Substitutions in a three-helix minibinder against LptE, worked through one variant at a time

The target is the LPS-assembly lipoprotein LptE from Gammaproteobacteria, and the binder is a 66-residue minibinder.

Target sequence: MMNRRGFLALFVLGVLAGCGFQLRDTEDSMGQLPKDLRIEATDPYSPIVQKITRKLSRQGVRIISANSAPTLKLTLPKVSERVLGPISDTEDQTELALEMTYSLLGQDLINLVTETKVRVNLIYIASSATTSAENQSVAQLRRSLEEDLALQVVSSIRISYKQAVKQTKKSKTN

Starting binder sequence: NPTLERYEELAKQVRESDEVDDLEFMIEIAMLRVERARPPGADEILERYEELLKIVKEKRRRLRQQ

Everything below, structures and binding effects alike, was computed; none of it was measured in the lab.

The first variant made a single substitution on helix 2 of the binder, Glu28 to Tyr. It was predicted to be neutral, so the starting design stayed the baseline. Glu28 had rested against target Val79, and Tyr28 made only faint contact with it. Over on helix 3, the salt bridge to target Asp43 passed from binder Arg60 to binder Arg64. An aromatic ring can suit a valine, but with so little contact here, it probably had little to add.

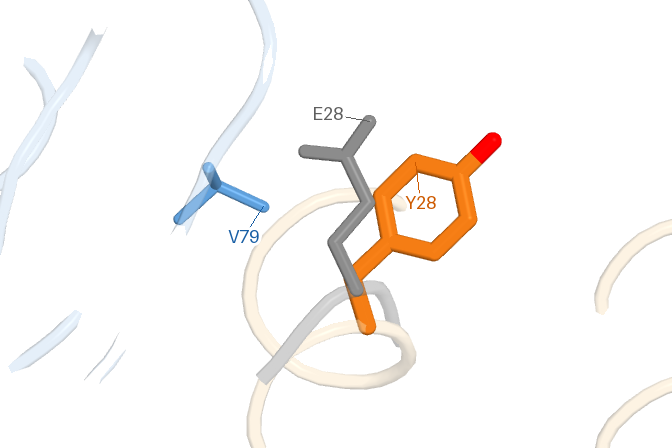
Close-up of Glu28 to Tyr near target Val79, with the old side chain in gray, the new one in orange and the target in blue. Here and below, any dashes link polar atoms that lie close in one sampled model; the discussion ignores those that don't recur across predictions.

Next came three substitutions together: Arg6 to Lys on helix 1, and Leu32 to Asn and Arg33 to Gln on helix 2. Predicted binding was greatly reduced, and the baseline was kept. In it, Arg6 touched target Thr130 and hydrogen-bonded to Asn135, Leu32 covered target Val79 and Ser80, and Arg33 paired with target Glu81 while hydrogen-bonding to Tyr124. The variant's placement on the target was too uncertain to read new contacts from. Losing a positive charge opposite Glu81 and a greasy side chain beside Val79 may both have hurt, but the three edits can't be separated.

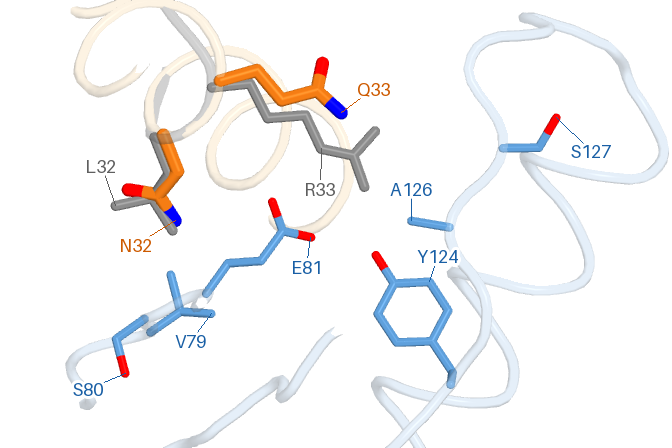
Close-up of Leu32 to Asn and Arg33 to Gln, laid onto the earlier design's pose, near target Val79, Ser80, Glu81, Tyr124, Ala126 and Ser127.

The following variant changed one residue on helix 3, Arg60 to Glu. Computed binding went down sharply, so the baseline did not move. Arg60 had formed a salt bridge with target Asp43 and lain against target Tyr45 and Ser46. Glu60 instead put a negative charge near Asp43, and binder Arg61 and Gln65 lost their contacts with Tyr45. Arg64 did pick up a salt bridge with Asp43, but that evidently wasn't enough. Repulsion between two acids is the likely reason, and since this was a lone edit, the effect belongs to position 60.

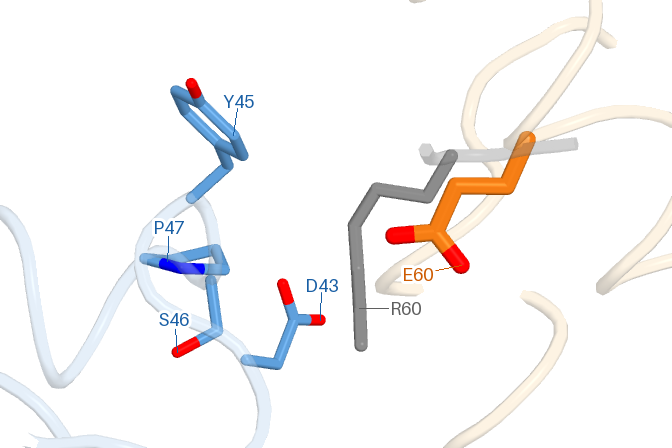
Close-up of Arg60 to Glu near target Asp43, Tyr45, Ser46 and Pro47.

Another variant combined Leu23 to Ile and Met26 to Phe on helix 2 with Gln65 to Val on helix 3. The predicted effect was positive, and this variant became the new baseline. Residue 23 had no steady contact with the target before or after. Met26 had touched only target Asn135, whereas Phe26 reached Asn135, Val138 and Ala139. Val65 still lay against target Tyr45 but gave up the hydrogen bond Gln65 had made to it. The larger nonpolar surface at position 26 is a plausible source of the gain, though this variant alone can't prove it.

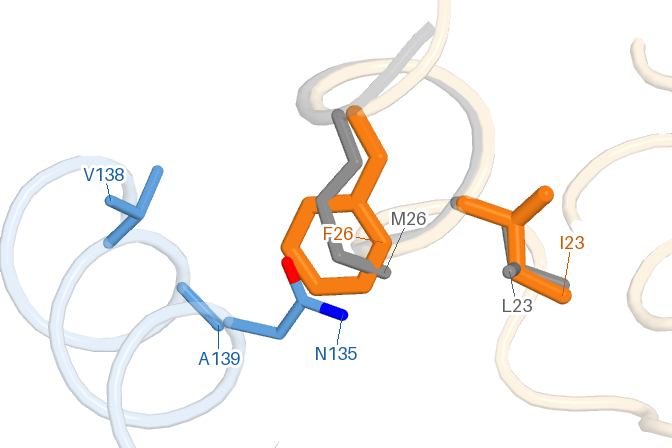
Close-up of Leu23 to Ile and Met26 to Phe near target Asn135, Val138 and Ala139.

On that new baseline, the next variant carried Ile29 to Val and Leu32 to Ile on helix 2, plus Arg60 to Gln on helix 3. It was predicted to be strongly deleterious and was not carried forward. Val29 kept slight contact with target Glu81 and Leu96, and Ile32 still covered Val79 and Ser80. Gln60, however, had no steady contact with the target, and Arg61 and Val65 came away from Tyr45. Gln is uncharged, so it can't replace Arg60's salt bridge with Asp43; that is a likely contributor, with the other two edits not ruled out.

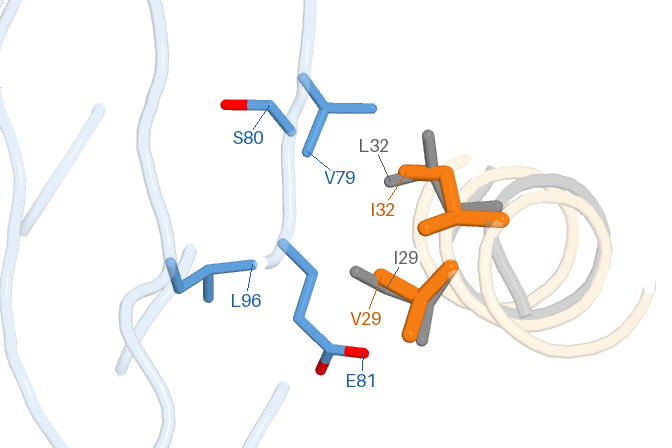
Close-up of Ile29 to Val and Leu32 to Ile near target Val79, Ser80, Glu81 and Leu96.

Then four substitutions were made at once: Asp21 to Arg, Phe26 to Val and Glu28 to Tyr on helix 2, and Arg61 to Tyr on helix 3. Predicted affinity was far lower, and the baseline held. Arg21 actually gained a salt bridge with target Asp43 and touched Ser46 as well as Pro47, and Tyr28 stayed on Val79. Against that, Val26 no longer reached Ala139, Tyr61 lost Arg61's contact with Tyr45, and neighbouring Arg60, Arg64 and Val65 lost contacts with that same tyrosine. The new salt bridge apparently didn't compensate for the weaker grip on Tyr45, though no single edit can be blamed.

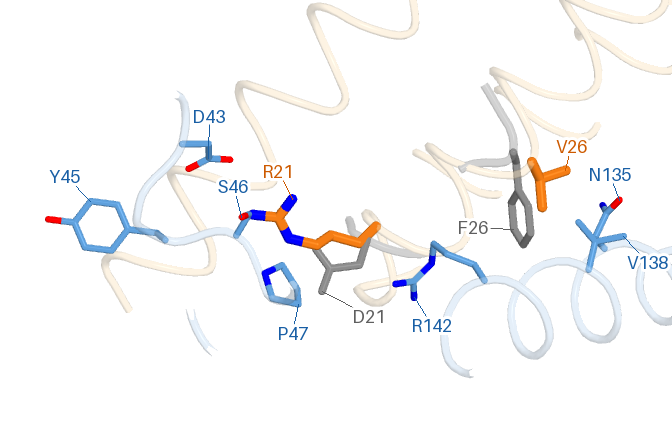
Close-up of Asp21 to Arg and Phe26 to Val near target Asp43, Tyr45, Ser46, Pro47, Asn135, Val138 and Arg142.

The next variant stayed entirely on helix 2: Phe25 to Met, Glu28 to Tyr, Ile29 to Leu and Leu32 to Met. Predicted binding was reduced, though not drastically, and the baseline stayed. Phe25 had touched target Val79, Leu96, Val138 and Arg142; Met25 kept only Val79 and Arg142. Leu29 and Met32 made somewhat broader contacts than their predecessors, and Arg33 added a salt bridge with target Glu134. Those gains didn't offset the losses. Giving up an aromatic ring in a largely nonpolar patch may be why, but four edits came together.

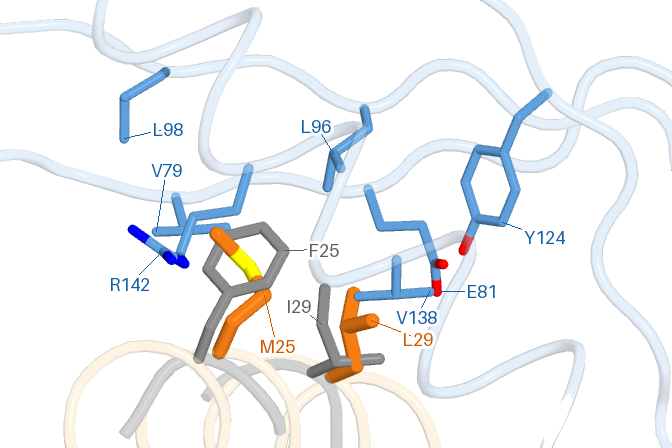
Close-up of Phe25 to Met and Ile29 to Leu near target Val79, Glu81, Leu96, Leu98, Tyr124, Val138 and Arg142.

Glu28 to Tyr was then tried by itself again, this time on the improved baseline. Predicted binding was essentially unchanged, so the baseline remained as it was. Here Tyr28 did rest against target Val79, just as Glu28 had. One contact was traded for a similar one, which fits a neutral result and suggests that position 28 is tolerant.

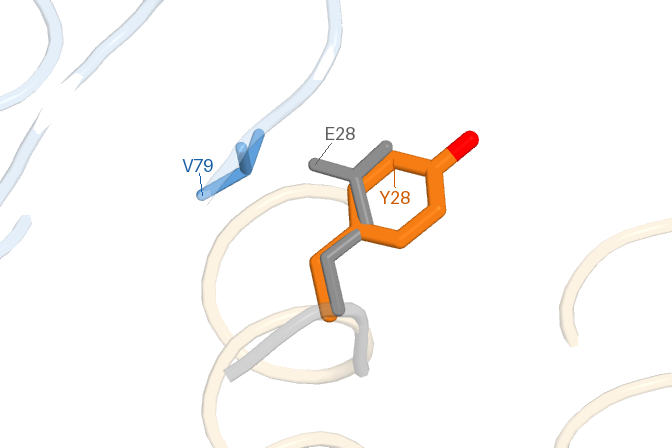
Close-up of Glu28 to Tyr near target Val79, modelled on the later baseline.

Another single substitution followed, Phe26 to Ala on helix 2. The predicted effect was strongly negative, and Phe26 was retained. Ala26 had no steady contact with the target, so the contacts with Asn135, Val138 and Ala139 all disappeared, and Arg60 also lost Tyr45. Alanine is probably just too small to fill the space the ring occupied. Because nothing else was changed, this is direct computed evidence that the side chain at 26 matters.

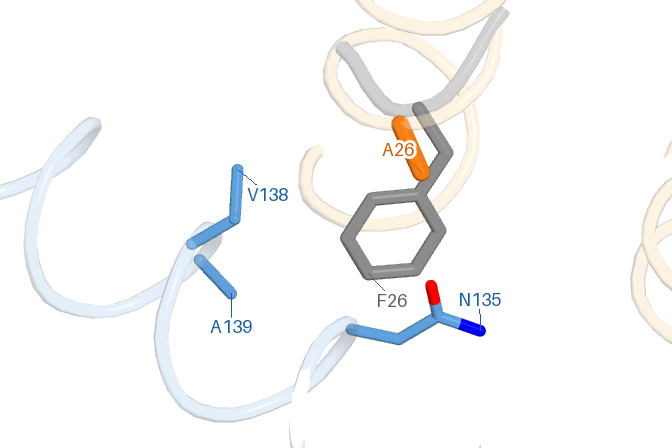
Close-up of Phe26 to Ala near target Asn135, Val138 and Ala139.

The variant after that combined Phe25 to Met, Phe26 to Thr and Glu28 to Met on helix 2 with Arg60 to Phe on helix 3. Computed binding fell steeply, and the baseline was unchanged. The model could not place this variant reliably, so its contacts can't be compared. What was removed is clear enough: both aromatic rings of helix 2 and the positive charge that paired with target Asp43. Losing those together probably explains much of the drop, without saying how much each contributed.

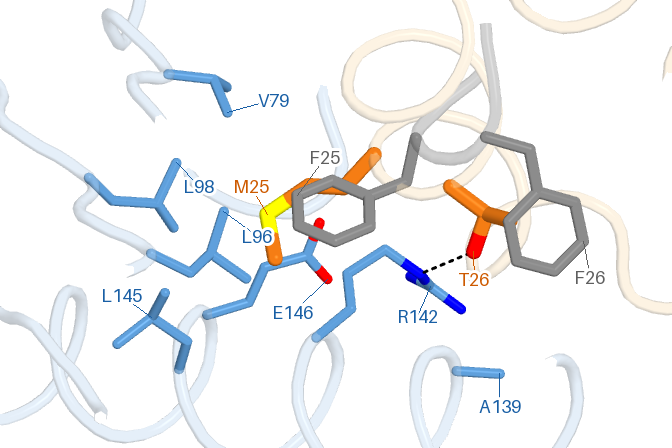
Close-up of Phe25 to Met and Phe26 to Thr near target Val79, Leu96, Leu98, Ala139, Arg142, Leu145 and Glu146.

Three helix 2 residues changed in the next variant: Phe25 to Ser, Phe26 to Tyr and Arg33 to Trp. It was predicted to be highly deleterious and was dropped. Again its pose was too uncertain to interpret. Ser25 is small and polar where Phe25 had met Val79, Leu96 and Val138, and Trp33 has no charge to offer target Glu81. Either could be responsible. Tyr26 keeps an aromatic ring, but its own effect is hidden by the other two edits.

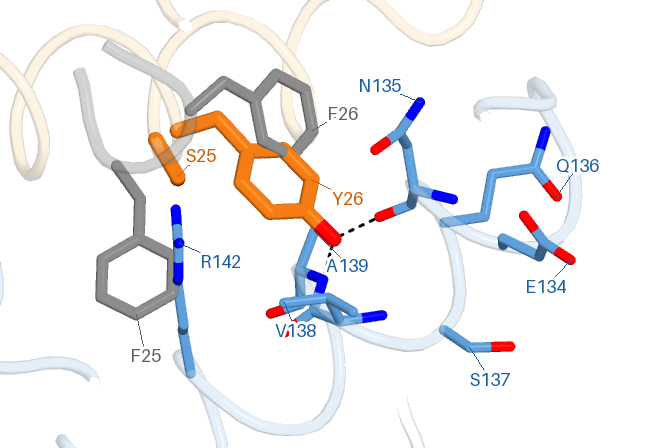
Close-up of Phe25 to Ser and Phe26 to Tyr near target Glu134, Asn135, Gln136, Ser137, Val138, Ala139 and Arg142.

Back on helix 3, one variant changed only Arg64 to Gln. Predicted affinity was lower, so Arg64 stayed. The contacts don't explain this: Gln64 kept the hydrogen bond to the backbone of target Tyr45, still lay against that residue, and even added a hydrogen bond to target Gln50. One possibility is that the lost positive charge had helped near acidic Asp43, but that is only an inference.

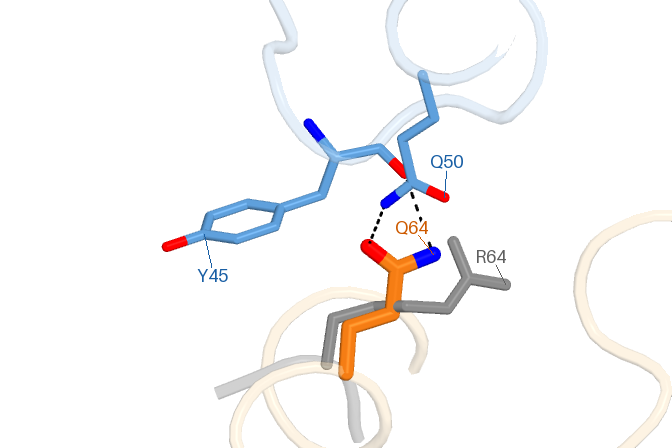
Close-up of Arg64 to Gln near target Tyr45 and Gln50.

The next variant joined Phe25 to Leu and Glu28 to Gln on helix 2 with Arg60 to Leu on helix 3. Predicted binding was much reduced, and the baseline was kept. Leu25 held on to target Val138 and Arg142 and gained Ala139, but lost Val79 and Leu96. Gln28 stayed on Val79. Leu60 had no steady contact, and Asp21, Arg61 and Arg64 each lost a contact too. A nonpolar side chain can't pair with Asp43, so position 60 is a likely contributor here.

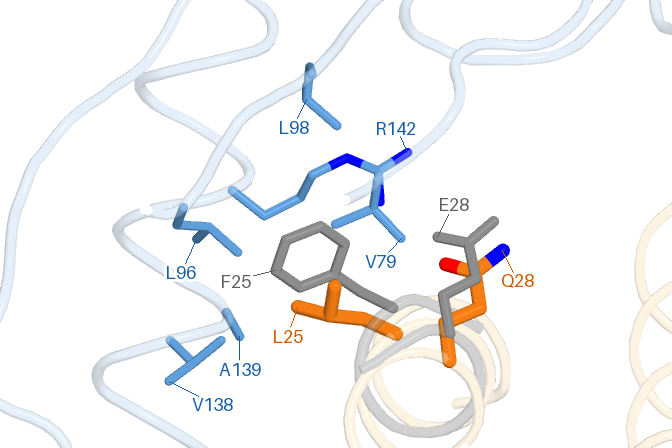
Close-up of Phe25 to Leu and Glu28 to Gln near target Val79, Leu96, Leu98, Val138, Ala139 and Arg142.

A lone helix 3 substitution came next, Lys57 to Arg. It was predicted to be beneficial and became the new baseline. The contacts give no obvious reason: Lys57 had formed a salt bridge with target Asp43, while Arg57 only brushed Asp43 and Leu76. The positive charge was at least preserved near an acidic residue, but that doesn't account for an improvement.

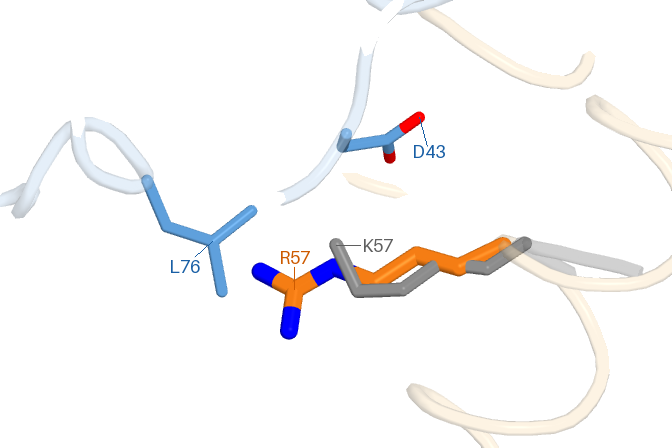
Close-up of Lys57 to Arg near target Asp43 and Leu76.

Building on that, a variant brought in Glu5 to Lys and Gln13 to Met on helix 1, Glu28 to Tyr on helix 2, and Val65 to Gln on helix 3. Computed binding went up, and this variant took over as the baseline. Lys5 had no steady contact, Met13 just grazed target Asn135, Tyr28 remained on Val79, and Gln65 lay against Tyr45 as Val65 had. Elsewhere, Arg33 gained a salt bridge with target Glu134 alongside the one with Glu81. That extra charge pairing may have helped, but the credit can't be assigned to any one edit.

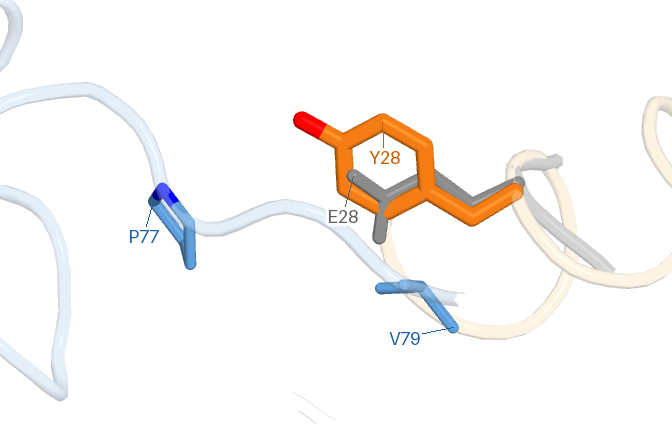
Close-up of Glu28 to Tyr near target Pro77 and Val79.

The next variant changed Asp22 to Met, Phe25 to Leu and Arg33 to Glu on helix 2, and Gln65 to Ile on helix 3. Predicted binding was far worse, leaving the baseline in place. No trustworthy pose emerged, so only the lost chemistry can be discussed. Asp22 had paired with target Arg142 and Arg143, and Met22 can't. Glu33 would set a negative charge against target Glu81 and Glu134. These charge mismatches are a reasonable suspicion, not an isolated cause.

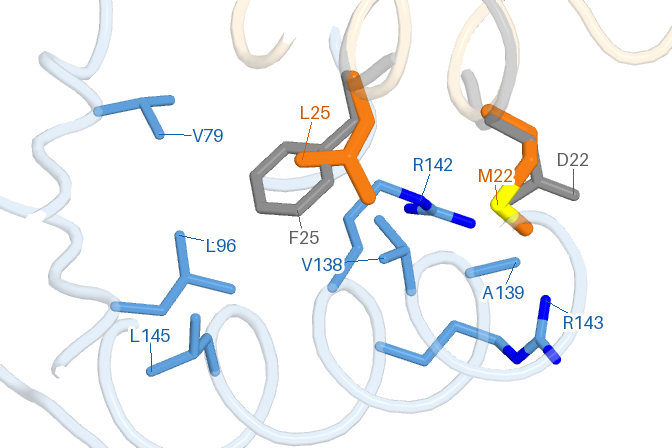
Close-up of Asp22 to Met and Phe25 to Leu, laid onto the earlier design's pose, near target Val79, Leu96, Val138, Ala139, Arg142, Arg143 and Leu145.

One more variant combined Met13 to Phe on helix 1, Asp22 to Glu and Phe25 to Val on helix 2, and Arg57 to Lys on helix 3. The predicted effect was severely negative, and it was not adopted. Its pose was also unreliable. Asp22 to Glu and Arg57 to Lys both preserve charge, so charge loss isn't the explanation. Val25 is smaller than Phe25 and lacks its ring, which may have weakened the contact with target Val79, Leu96 and Val138, but the combination hides each edit's share.

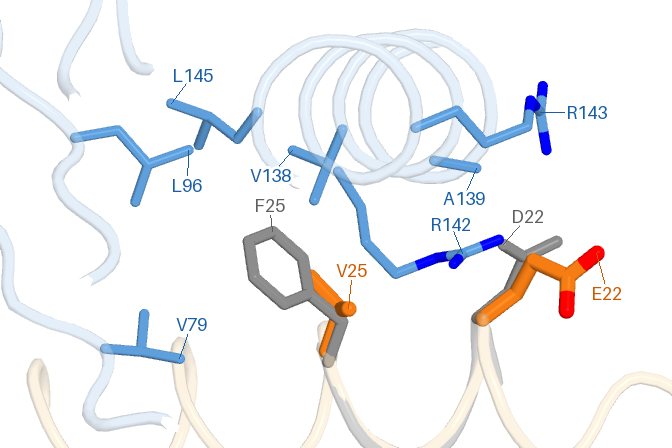
Close-up of Asp22 to Glu and Phe25 to Val, laid onto the earlier design's pose, near target Val79, Leu96, Val138, Ala139, Arg142, Arg143 and Leu145.

The best design overall was therefore the variant with Lys5, Met13, Tyr28 and Gln65, which also carried Ile23, Phe26 and Arg57 from earlier steps. Its predicted affinity was far higher than the starting design's, and its modelled interface was confident.

Final binder sequence: NPTLKRYEELAKMVRESDEVDDIEFFIYIAMLRVERARPPGADEILERYEELLKIVREKRRRLRQQ

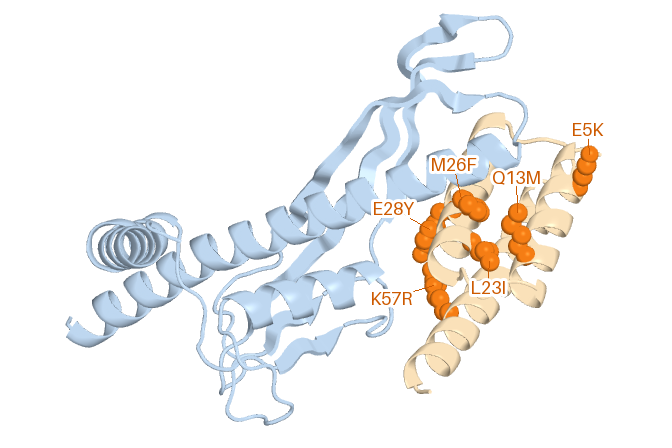
The whole final complex, with the target in pale blue, the binder in pale orange and the side chains that differ from the start as orange spheres.

So what does this target want from a binder? The predictions favor a nonpolar, aromatic centre on helix 2 flanked by well-matched charges. Position 26 has the clearest case: Phe reaches target Asn135, Val138 and Ala139, and cutting it back to Ala alone was very costly. Phe25 looks similarly valuable against Val79, Leu96 and Val138. Met, Leu, Val and Ser there all appeared in worse variants, though always with other edits. Leu32 also belongs to this nonpolar surface, but its replacements were never tested alone.

On helix 3, the predictions favor Arg at position 60, near target Asp43 and Tyr45. Glu alone was clearly bad, and Gln, Leu and Phe appeared only in variants that did badly. Arg is also preferred at 64 and 57, even though the contacts don't fully show why. On helix 2, a positive charge at 33 suits Glu81 and Glu134, and an acid at 22 suits Arg142 and Arg143; both ideas rest on contacts and on combined edits.

Position 28 is forgiving, since Glu and Tyr were predicted to be equivalent in single tests. Position 65 accepted both Val and Gln within improved variants. What to avoid is an acid facing Asp43, a small side chain at 26, and, more tentatively, loss of the ring at 25 or of the positive charge at 33. A new salt bridge is also a poor bargain, on these predictions, if the contacts around Tyr45 come apart.